The target is a pyridoxamine 5'-phosphate oxidase N-terminal domain-containing protein from Solirubrobacter.

Target sequence: MTSLRDLADESFVSLTTFRRSGEGVPTTVWVTADPDGDGLVVMTIDGSGKVKRVRGNPRVTLRPCGRLGKVDDDAPTVEATARVGAFTDRIEQAFKDAYGAEYHVIRGVERLTSDKQRVALHLTAA

Starting nanobody, numbered sequentially along the chain: QVQLQESGGGLVQAGGSLRLSCAASGNTYSIKKLGWYRQAPGKEREFVAAISRRGYTEYADSVKGRFTISRDNAKNTVYLQMNSLKPEDTAVYYCASILGAYWGQGTQVTVSS

Folding the sequences together gives this model.
């Protein structure tokens, strides 16, 4: 059985956030172990759809996925609760430690696609 | 601070098999997913297969069913078992982290008809 914390070992995770209608919206995210708790943290951009949805409904699900977001039919689904928080220096260091030099690739992609502020989603087991 | 070392390449007849190895050393905790890319002469580098630390695999469509990626976490080594090889599999095969920050030197695989 896959726990929430086990997903810290994945490079990519499919995060499903929910509209008020109940419709699930999957997005591909980068994750690591939350330095401030027992769960995971996601690096994302303030004002994104996933952040807006989490503020309205903190229930999320997570599945491991490939580099293009593909989720295998038999991939586990993990239930979690998300809250939006600041992208602190401590969280940035956790991503640097977890991704090593690949963190620079992540930052380069982010800069090419957005000039908005980073935020964190803190995920705890449901 | 991470080094990737490939081995196992060579010349093989069509229909044959080879097993490539990629040994990782250094700060290996910073590599969540390792994989294989290949580049044939005059072509762009293409993804072949990758495996995460927990064993989650992904494959390019062109190699599904013929290639199997595996890892031995105790040895920090990833393997690519290549079966039913075709001349079109001829390329330099590179071990790499999935986001491309770390690359090995490459190993030549040549499949003759």
């Amino acid at each position: 059985m896959t726990s929430l914390r086990d997903l810290a070992d994945e490079s990519f995770v499919s995060l499903t956030t929910f509209r008020r209608s109940g419709e699930g919206v999957p997005t591909t995210v980068w994750v690591t172990a939350d330095p401030d708790g027992d769960g995971l943290v996601v690096m994302t951009i303030d004002g994104s759809g996933k952040v807006k949805r989490v503020r309205g409904n903190p229930r999320v699900t997570l599945r491991p996925c490939g580099r293009l977001g593909k989720v295998d039919d038999d991939a586990p689904t993990v239930e979690a609760t998300a809250r939006v928080g600041a992208f602190t220096d401590r969280i940035e260091q956790a991503f640097k430690d977890a991704y090593g030099a690949e963190y620079h690739v992540i930052r380069g992609v982010e800069r090419l696609t957005s000039d908005k502020q980073r935020v964190a989603l803190h995920l705890t087991a449901a | 601070q991470v080094q990737l070392q490939e081995s196992g390449g060579g010349l093989v007849q069509a229909g044959g098999s080879l097993r490539l190895s990629c040994a990782a050393s250094g700060n290996t905790y910073s590599i969540k997913k390792l994989g294989w890319y290949r580049q044939a002469p005059g072509k762009e580098r293409e993804f072949v297969a990758a495996i995460s630390r927990r064993g989650y695999t992904e494959y390019a469509d062109s190699v599904k069913g013929r290639f199997t990626i595996s890892r031995d976490n105790a040895k920090n080594t990833v393997y690519l078992q290549m079966n039913s090889l075709k001349p079109e599999d001829t390329a330099v095969y590179y071990c790499a982290s999935i986001l491309g920050a770390y690359w090995g030197q490459g190993t030549q695989v040549t499949v003759s008809s």

Nothing here was measured: every structure and every effect on binding is a model's prediction.

The first trial is Y56F in the binder's CDR2, and the predicted verdict is beneficial. The tyrosine rests against target C65 and D72, while the phenylalanine sits against E10, P64 and P76. Losing the hydroxyl may let the ring settle against the nonpolar proline surfaces. This variant becomes the baseline, the design to beat.

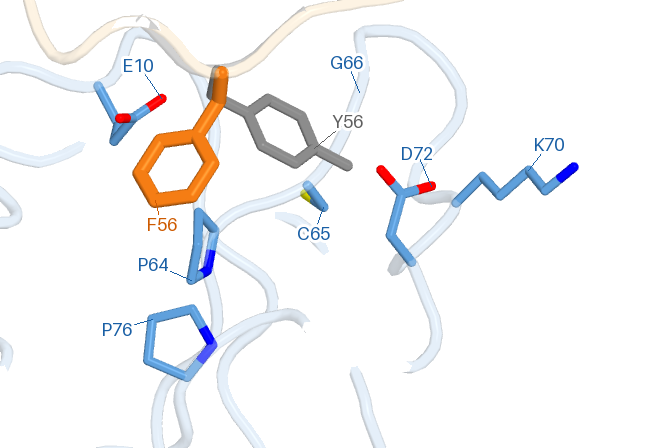
Y56F among target E10, P64, C65, D72 and P76, with the old side chain gray, the new one orange and target residues blue. Dashes in these pictures mark polar contacts in a single prediction; the text follows the consensus of the predictions, so the two can differ.

Now, when it comes to F56L, predicted binding gets much worse. The model cannot place this variant reliably, so there are no new contacts to compare. Leucine is still hydrophobic, which suggests that the surface around target P64 needs the breadth of a flat ring. F56 stays.

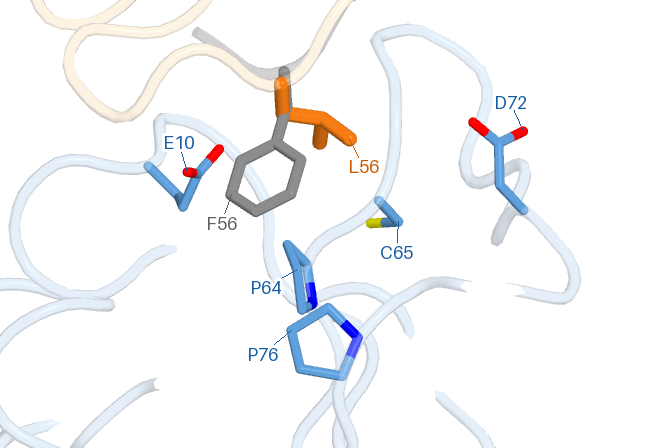
F56L with target E10, P64, C65, D72 and P76.

The predicted effect of Y102R, in CDR3, is strongly detrimental. The tyrosine lies against target A101 and hydrogen-bonds to its backbone, whereas the arginine variant has no dependable bound structure. A flexible, charged chain is probably a poor substitute for a ring covering a small nonpolar residue, and Y102 is kept.

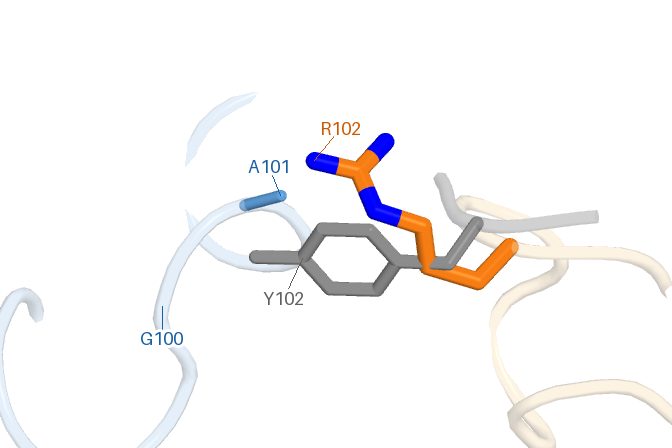
Y102R beside target G100 and A101.

Assessed in the model, Y29N in CDR1 performs like the baseline. Both side chains only graze target A98, so there is little to lose here. Binder K32 picks up a contact with target D9 without apparent benefit, and the substitution is not carried forward.

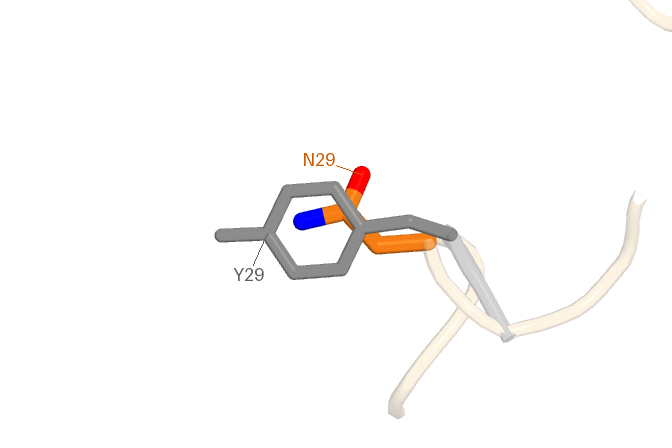
Y29N, with no target residue near enough to be drawn.

Applied to this binder, E58D in CDR2 is predicted to be very detrimental. The glutamate lies against target G66 and hydrogen-bonds to the backbone of R67. With aspartate, the model finds no convincing arrangement. The charge is the same but the chain is one methylene shorter, so reach is the likely problem. E58 stays.

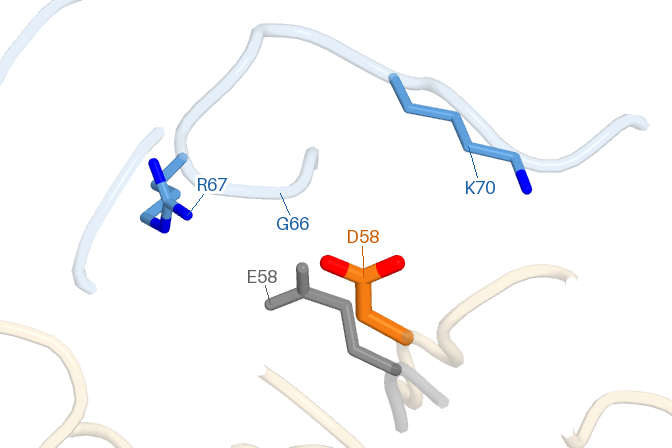
E58D with target G66, R67 and K70.

With I98L in place in CDR3, predicted binding is weaker than for the baseline. Both isomers touch target F12 and R67, so the contacts do not explain the drop. The substitution is discarded.

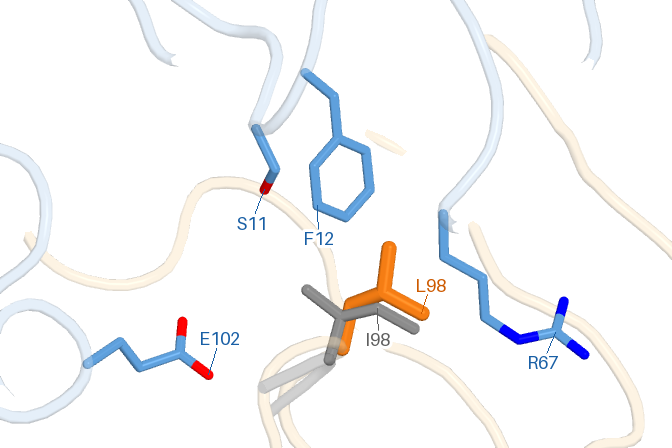
I98L with target S11, F12, R67 and E102.

For K32L in CDR1, the computed verdict is severely detrimental. The lysine hydrogen-bonds to the backbones of target A8, E10 and V31 and to Y99, while lying against E10, S11, A98 and Y99. The leucine variant cannot be positioned with confidence. Leucine has no side-chain donor, so it presumably leaves that polar pocket unsatisfied. K32 is retained.

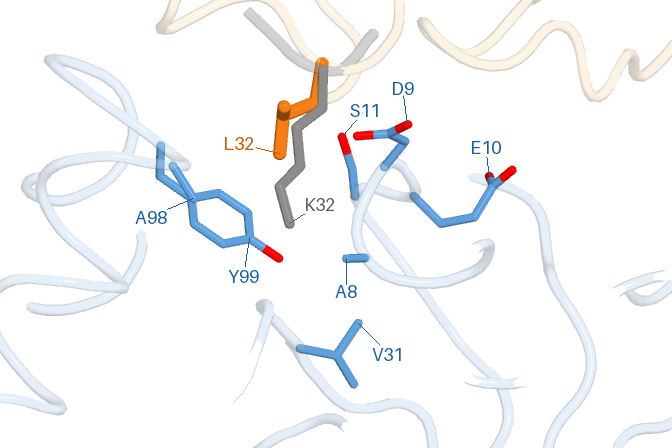
K32L among target A8, E10, S11, V31, A98 and Y99.

When it comes to I98G+L99F+G100S, all in CDR3, predicted binding falls sharply. In the baseline, I98 touches target F12 and R67, and L99 nestles among F12, W30, E102, V105 and I106. The backbones of L99 and G100 also hydrogen-bond to target E102. The variant yields no trustworthy complex and is dropped. Lost packing, crowding or an altered loop shape could each be responsible.

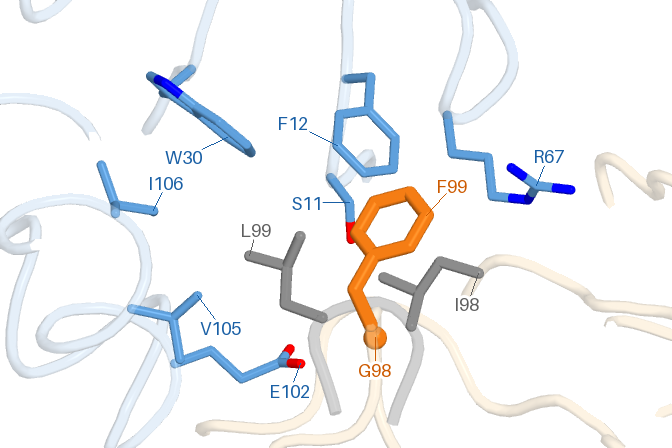
L99F and I98G laid onto the earlier design's pose, near target F12, W30, R67, V105 and I106.

The modelled effect of I98F is detrimental. The ring still meets target F12 and R67, but binder E58 loses its contact with G66 and its hydrogen bond to the R67 backbone, and binder S97 no longer presses against E102. The rigid ring may be nudging neighboring parts of the interface apart. I98 remains.

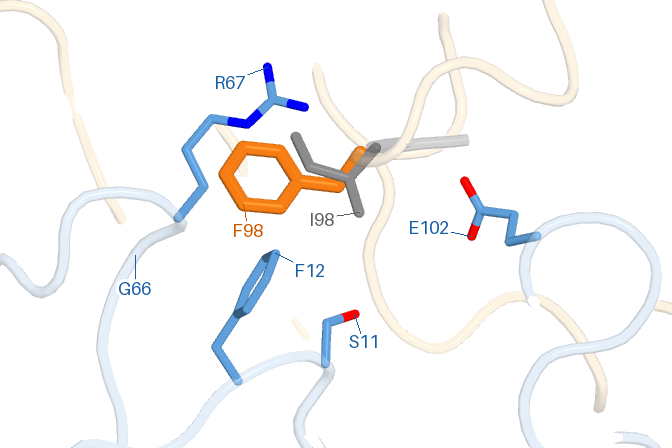
I98F with target F12, G66, R67 and E102.

Assessed computationally, S30F+S97R+G100R falls far short of the baseline. S30, in CDR1, only skims target residues 97 to 100, while binder S97 and the backbone of binder G100 hydrogen-bond to target E102. No reliable pose emerges, even though arginine might seem a natural partner for that glutamate. Large side chains may not fit where small ones were, but the blame cannot be divided. None is kept.

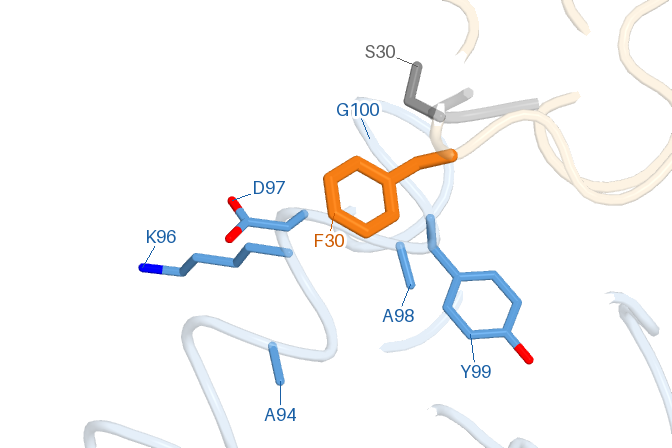
S30F laid onto the earlier design's pose, near target D97, A98, Y99 and G100.

Applied to CDR2, R54G is predicted to be beneficial. The arginine touches target D6 and D9 and forms a salt bridge with D6, whereas glycine only brushes D9 and E10. The lost contacts do not account for a gain. One possibility is that an exposed salt bridge is worth little, and that glycine lets the loop turn more comfortably. This variant is the new baseline.

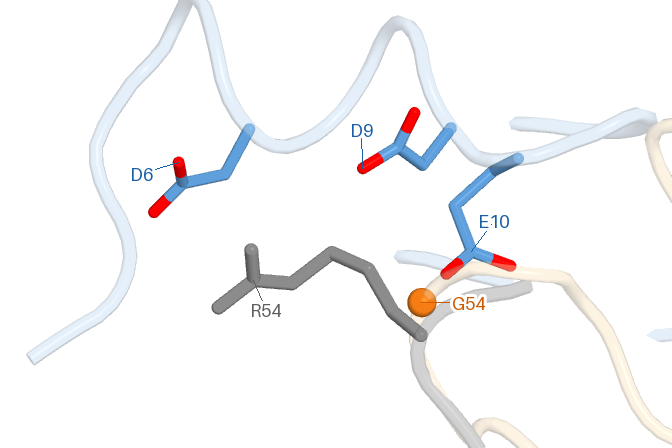
R54G with target D6, D9 and E10.

With F56K in place, predicted binding is far weaker than for the baseline. The phenylalanine now lies against target P64, C65 and D72, and the lysine variant has no well-defined placement. As with leucine, removing the ring looks costly, and a positive charge near D72 does not appear to compensate. F56 is kept.

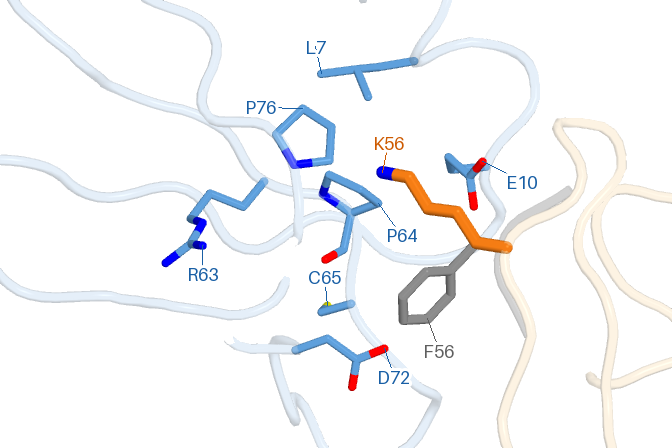
F56K laid onto the earlier design's pose, near target E10, P64, C65 and D72.

For G100D, the predicted verdict is strongly detrimental. The glycine backbone hydrogen-bonds to target E102, but aspartate makes only marginal contact with it. Binder S97 also loses its packing against E102, and binder E58 its hydrogen bond to the R67 backbone. Added bulk and a negative charge beside a glutamate could both disturb the fit. G100 stays.

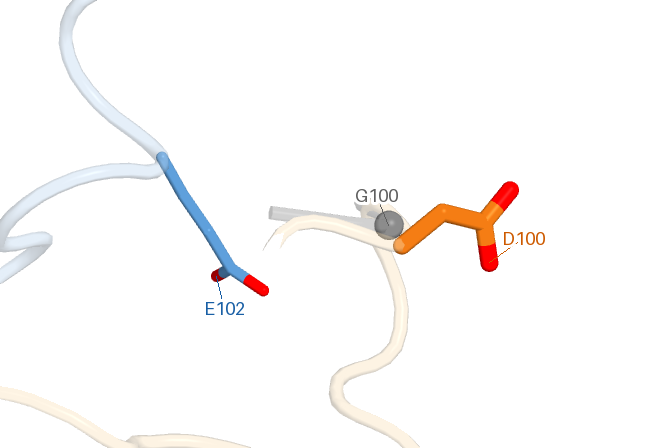
G100D beside target E102.

When it comes to I98R, predicted binding stays about where it was. Arginine keeps the contacts with target F12 and R67, a backbone hydrogen bond to R67 appears, and binder L99 now touches R67 too. However, the two arginines bring like charges close together, which may cancel the gains. The baseline is unchanged.

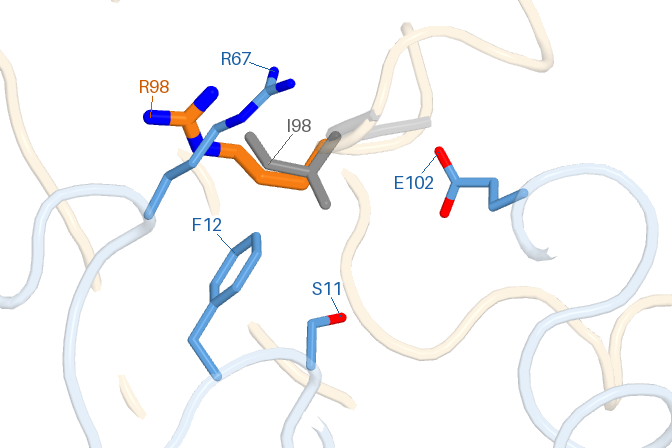
I98R with target S11, F12, R67 and E102.

The computed effect of K33G, in CDR1, is neutral. The lysine rests against target S11, which glycine hardly reaches. Backbone hydrogen bonds appear from binder K32 to S11 and from binder G54 to D9, and binder S52 settles against E10. Meanwhile K32 loses contact with target A98, and binder I98 with R67. The trade seems even, and K33 stays in the baseline.

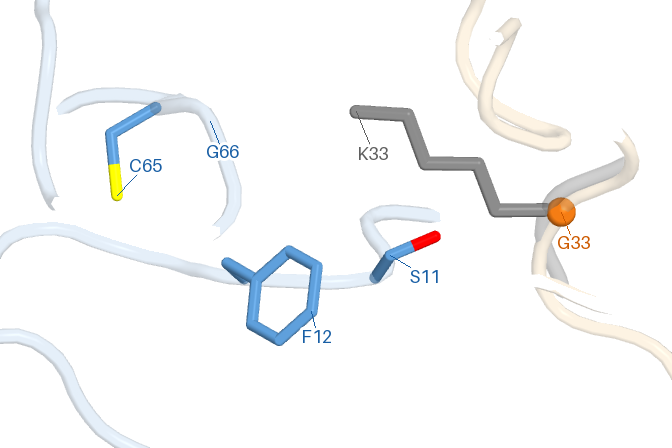
K33G with target S11, F12, C65 and G66.

Assessed as a set, K33G+F56Y+I98R is predicted to outperform the baseline. G33 again gives up most of the lysine's contact with target S11. Y56 keeps the ring against P64, C65 and D72 and adds a hydrogen bond to the D72 backbone. R98 touches F12 and makes a backbone hydrogen bond to R67, now without the close approach of like charges.

Elsewhere, binder K32 gains a backbone hydrogen bond to target S11, binder R53 gains one to D9, and binder S52 settles against E10. K32 also gives up its bond to the E10 backbone and its packing with S11 and A98. K33G and I98R are each neutral alone, and tyrosine trails phenylalanine in the starting design, so the benefit seems to depend on context. All three enter the baseline, with none credited individually.

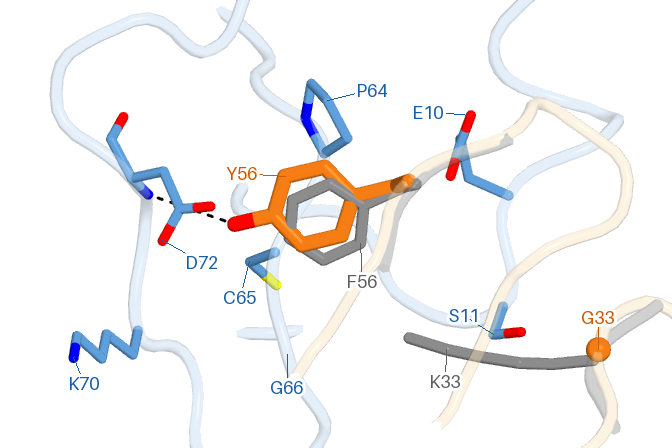
F56Y and K33G with target E10, S11, P64, C65 and D72.

Applied to this binder, Y56R+R98G+A101S is predicted to be highly detrimental. R56 still touches target P64 and C65, and trades the bond to the D72 backbone for a salt bridge with D72 and a bond to the K70 backbone. G98 loses F12 and R67 and only grazes E102. In CDR3, S101 still touches E102, but lacks the alanine's backbone hydrogen bond to it and its contact with target A101.

Binder S97 also loses its packing against E102, while binder K32 and framework F47 gain contacts with target S11 and R67, respectively. The new contacts apparently cannot offset the losses, though no one substitution can be singled out. The set is discarded.

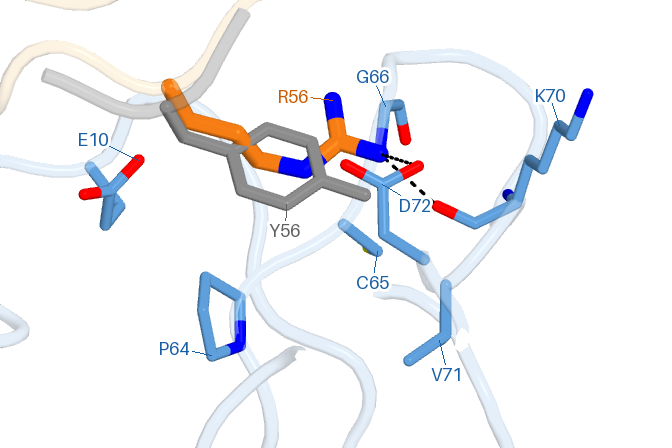
Y56R with target P64, C65, K70 and D72.

With A101V in place in the binder, predicted binding is about the same as for the baseline. Valine keeps the backbone hydrogen bond and contact with target E102, but loses the contact with target A101, and binder S97 no longer presses against E102. Those losses seem tolerable here, but nothing is gained, so alanine stays.

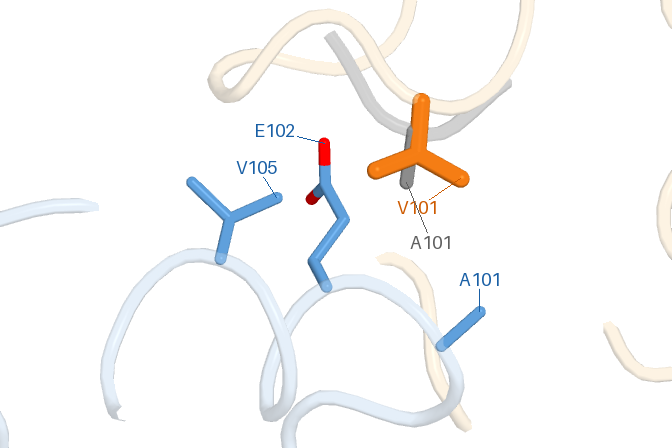
Binder A101V with target A101, E102 and V105.

The best design overall is the one from the K33G+F56Y+I98R trial. Since position 56 is back to tyrosine, it differs from the start by K33G+R54G+I98R. It is predicted to bind far better than the starting nanobody, with a confidently modelled interface.

Final sequence: QVQLQESGGGLVQAGGSLRLSCAASGNTYSIKGLGWYRQAPGKEREFVAAISRGGYTEYADSVKGRFTISRDNAKNTVYLQMNSLKPEDTAVYYCASRLGAYWGQGTQVTVSS

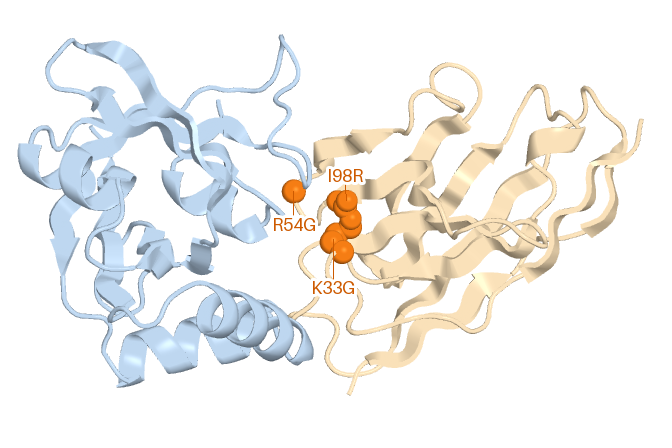
The final complex, with the target pale blue, the binder pale orange and side chains that differ from the start as orange spheres.

So what do the predictions favor against this target? In CDR1, they favor lysine at 32, donating hydrogen bonds to the backbones of target A8 and V31 and to Y99. In CDR2, they favor an aromatic ring at 56 against target P64, C65 and D72, and the full reach of glutamate at 58 toward the R67 backbone. Glycine suits 54, while binder S52 and R53, never varied, engage target E10 and D9.

In CDR3, the modelled interface puts L99 in the hydrophobic patch of target F12, W30, V105 and I106. Binder S97 and the backbone of positions 99 to 101 hydrogen-bond to target E102, with glycine preferred at 100, and binder Y102 covers target A101. Position 98 takes isoleucine or arginine against target F12, with arginine favored in the company of G33 and Y56.

The predictions argue against leucine at 32, nonaromatic residues at 56, aspartate at 58 or 100, leucine or phenylalanine at 98, and arginine at 102. They also caution against chasing the target's acidic residues with extra positive charge: shape and backbone hydrogen bonds appear to be better guides here.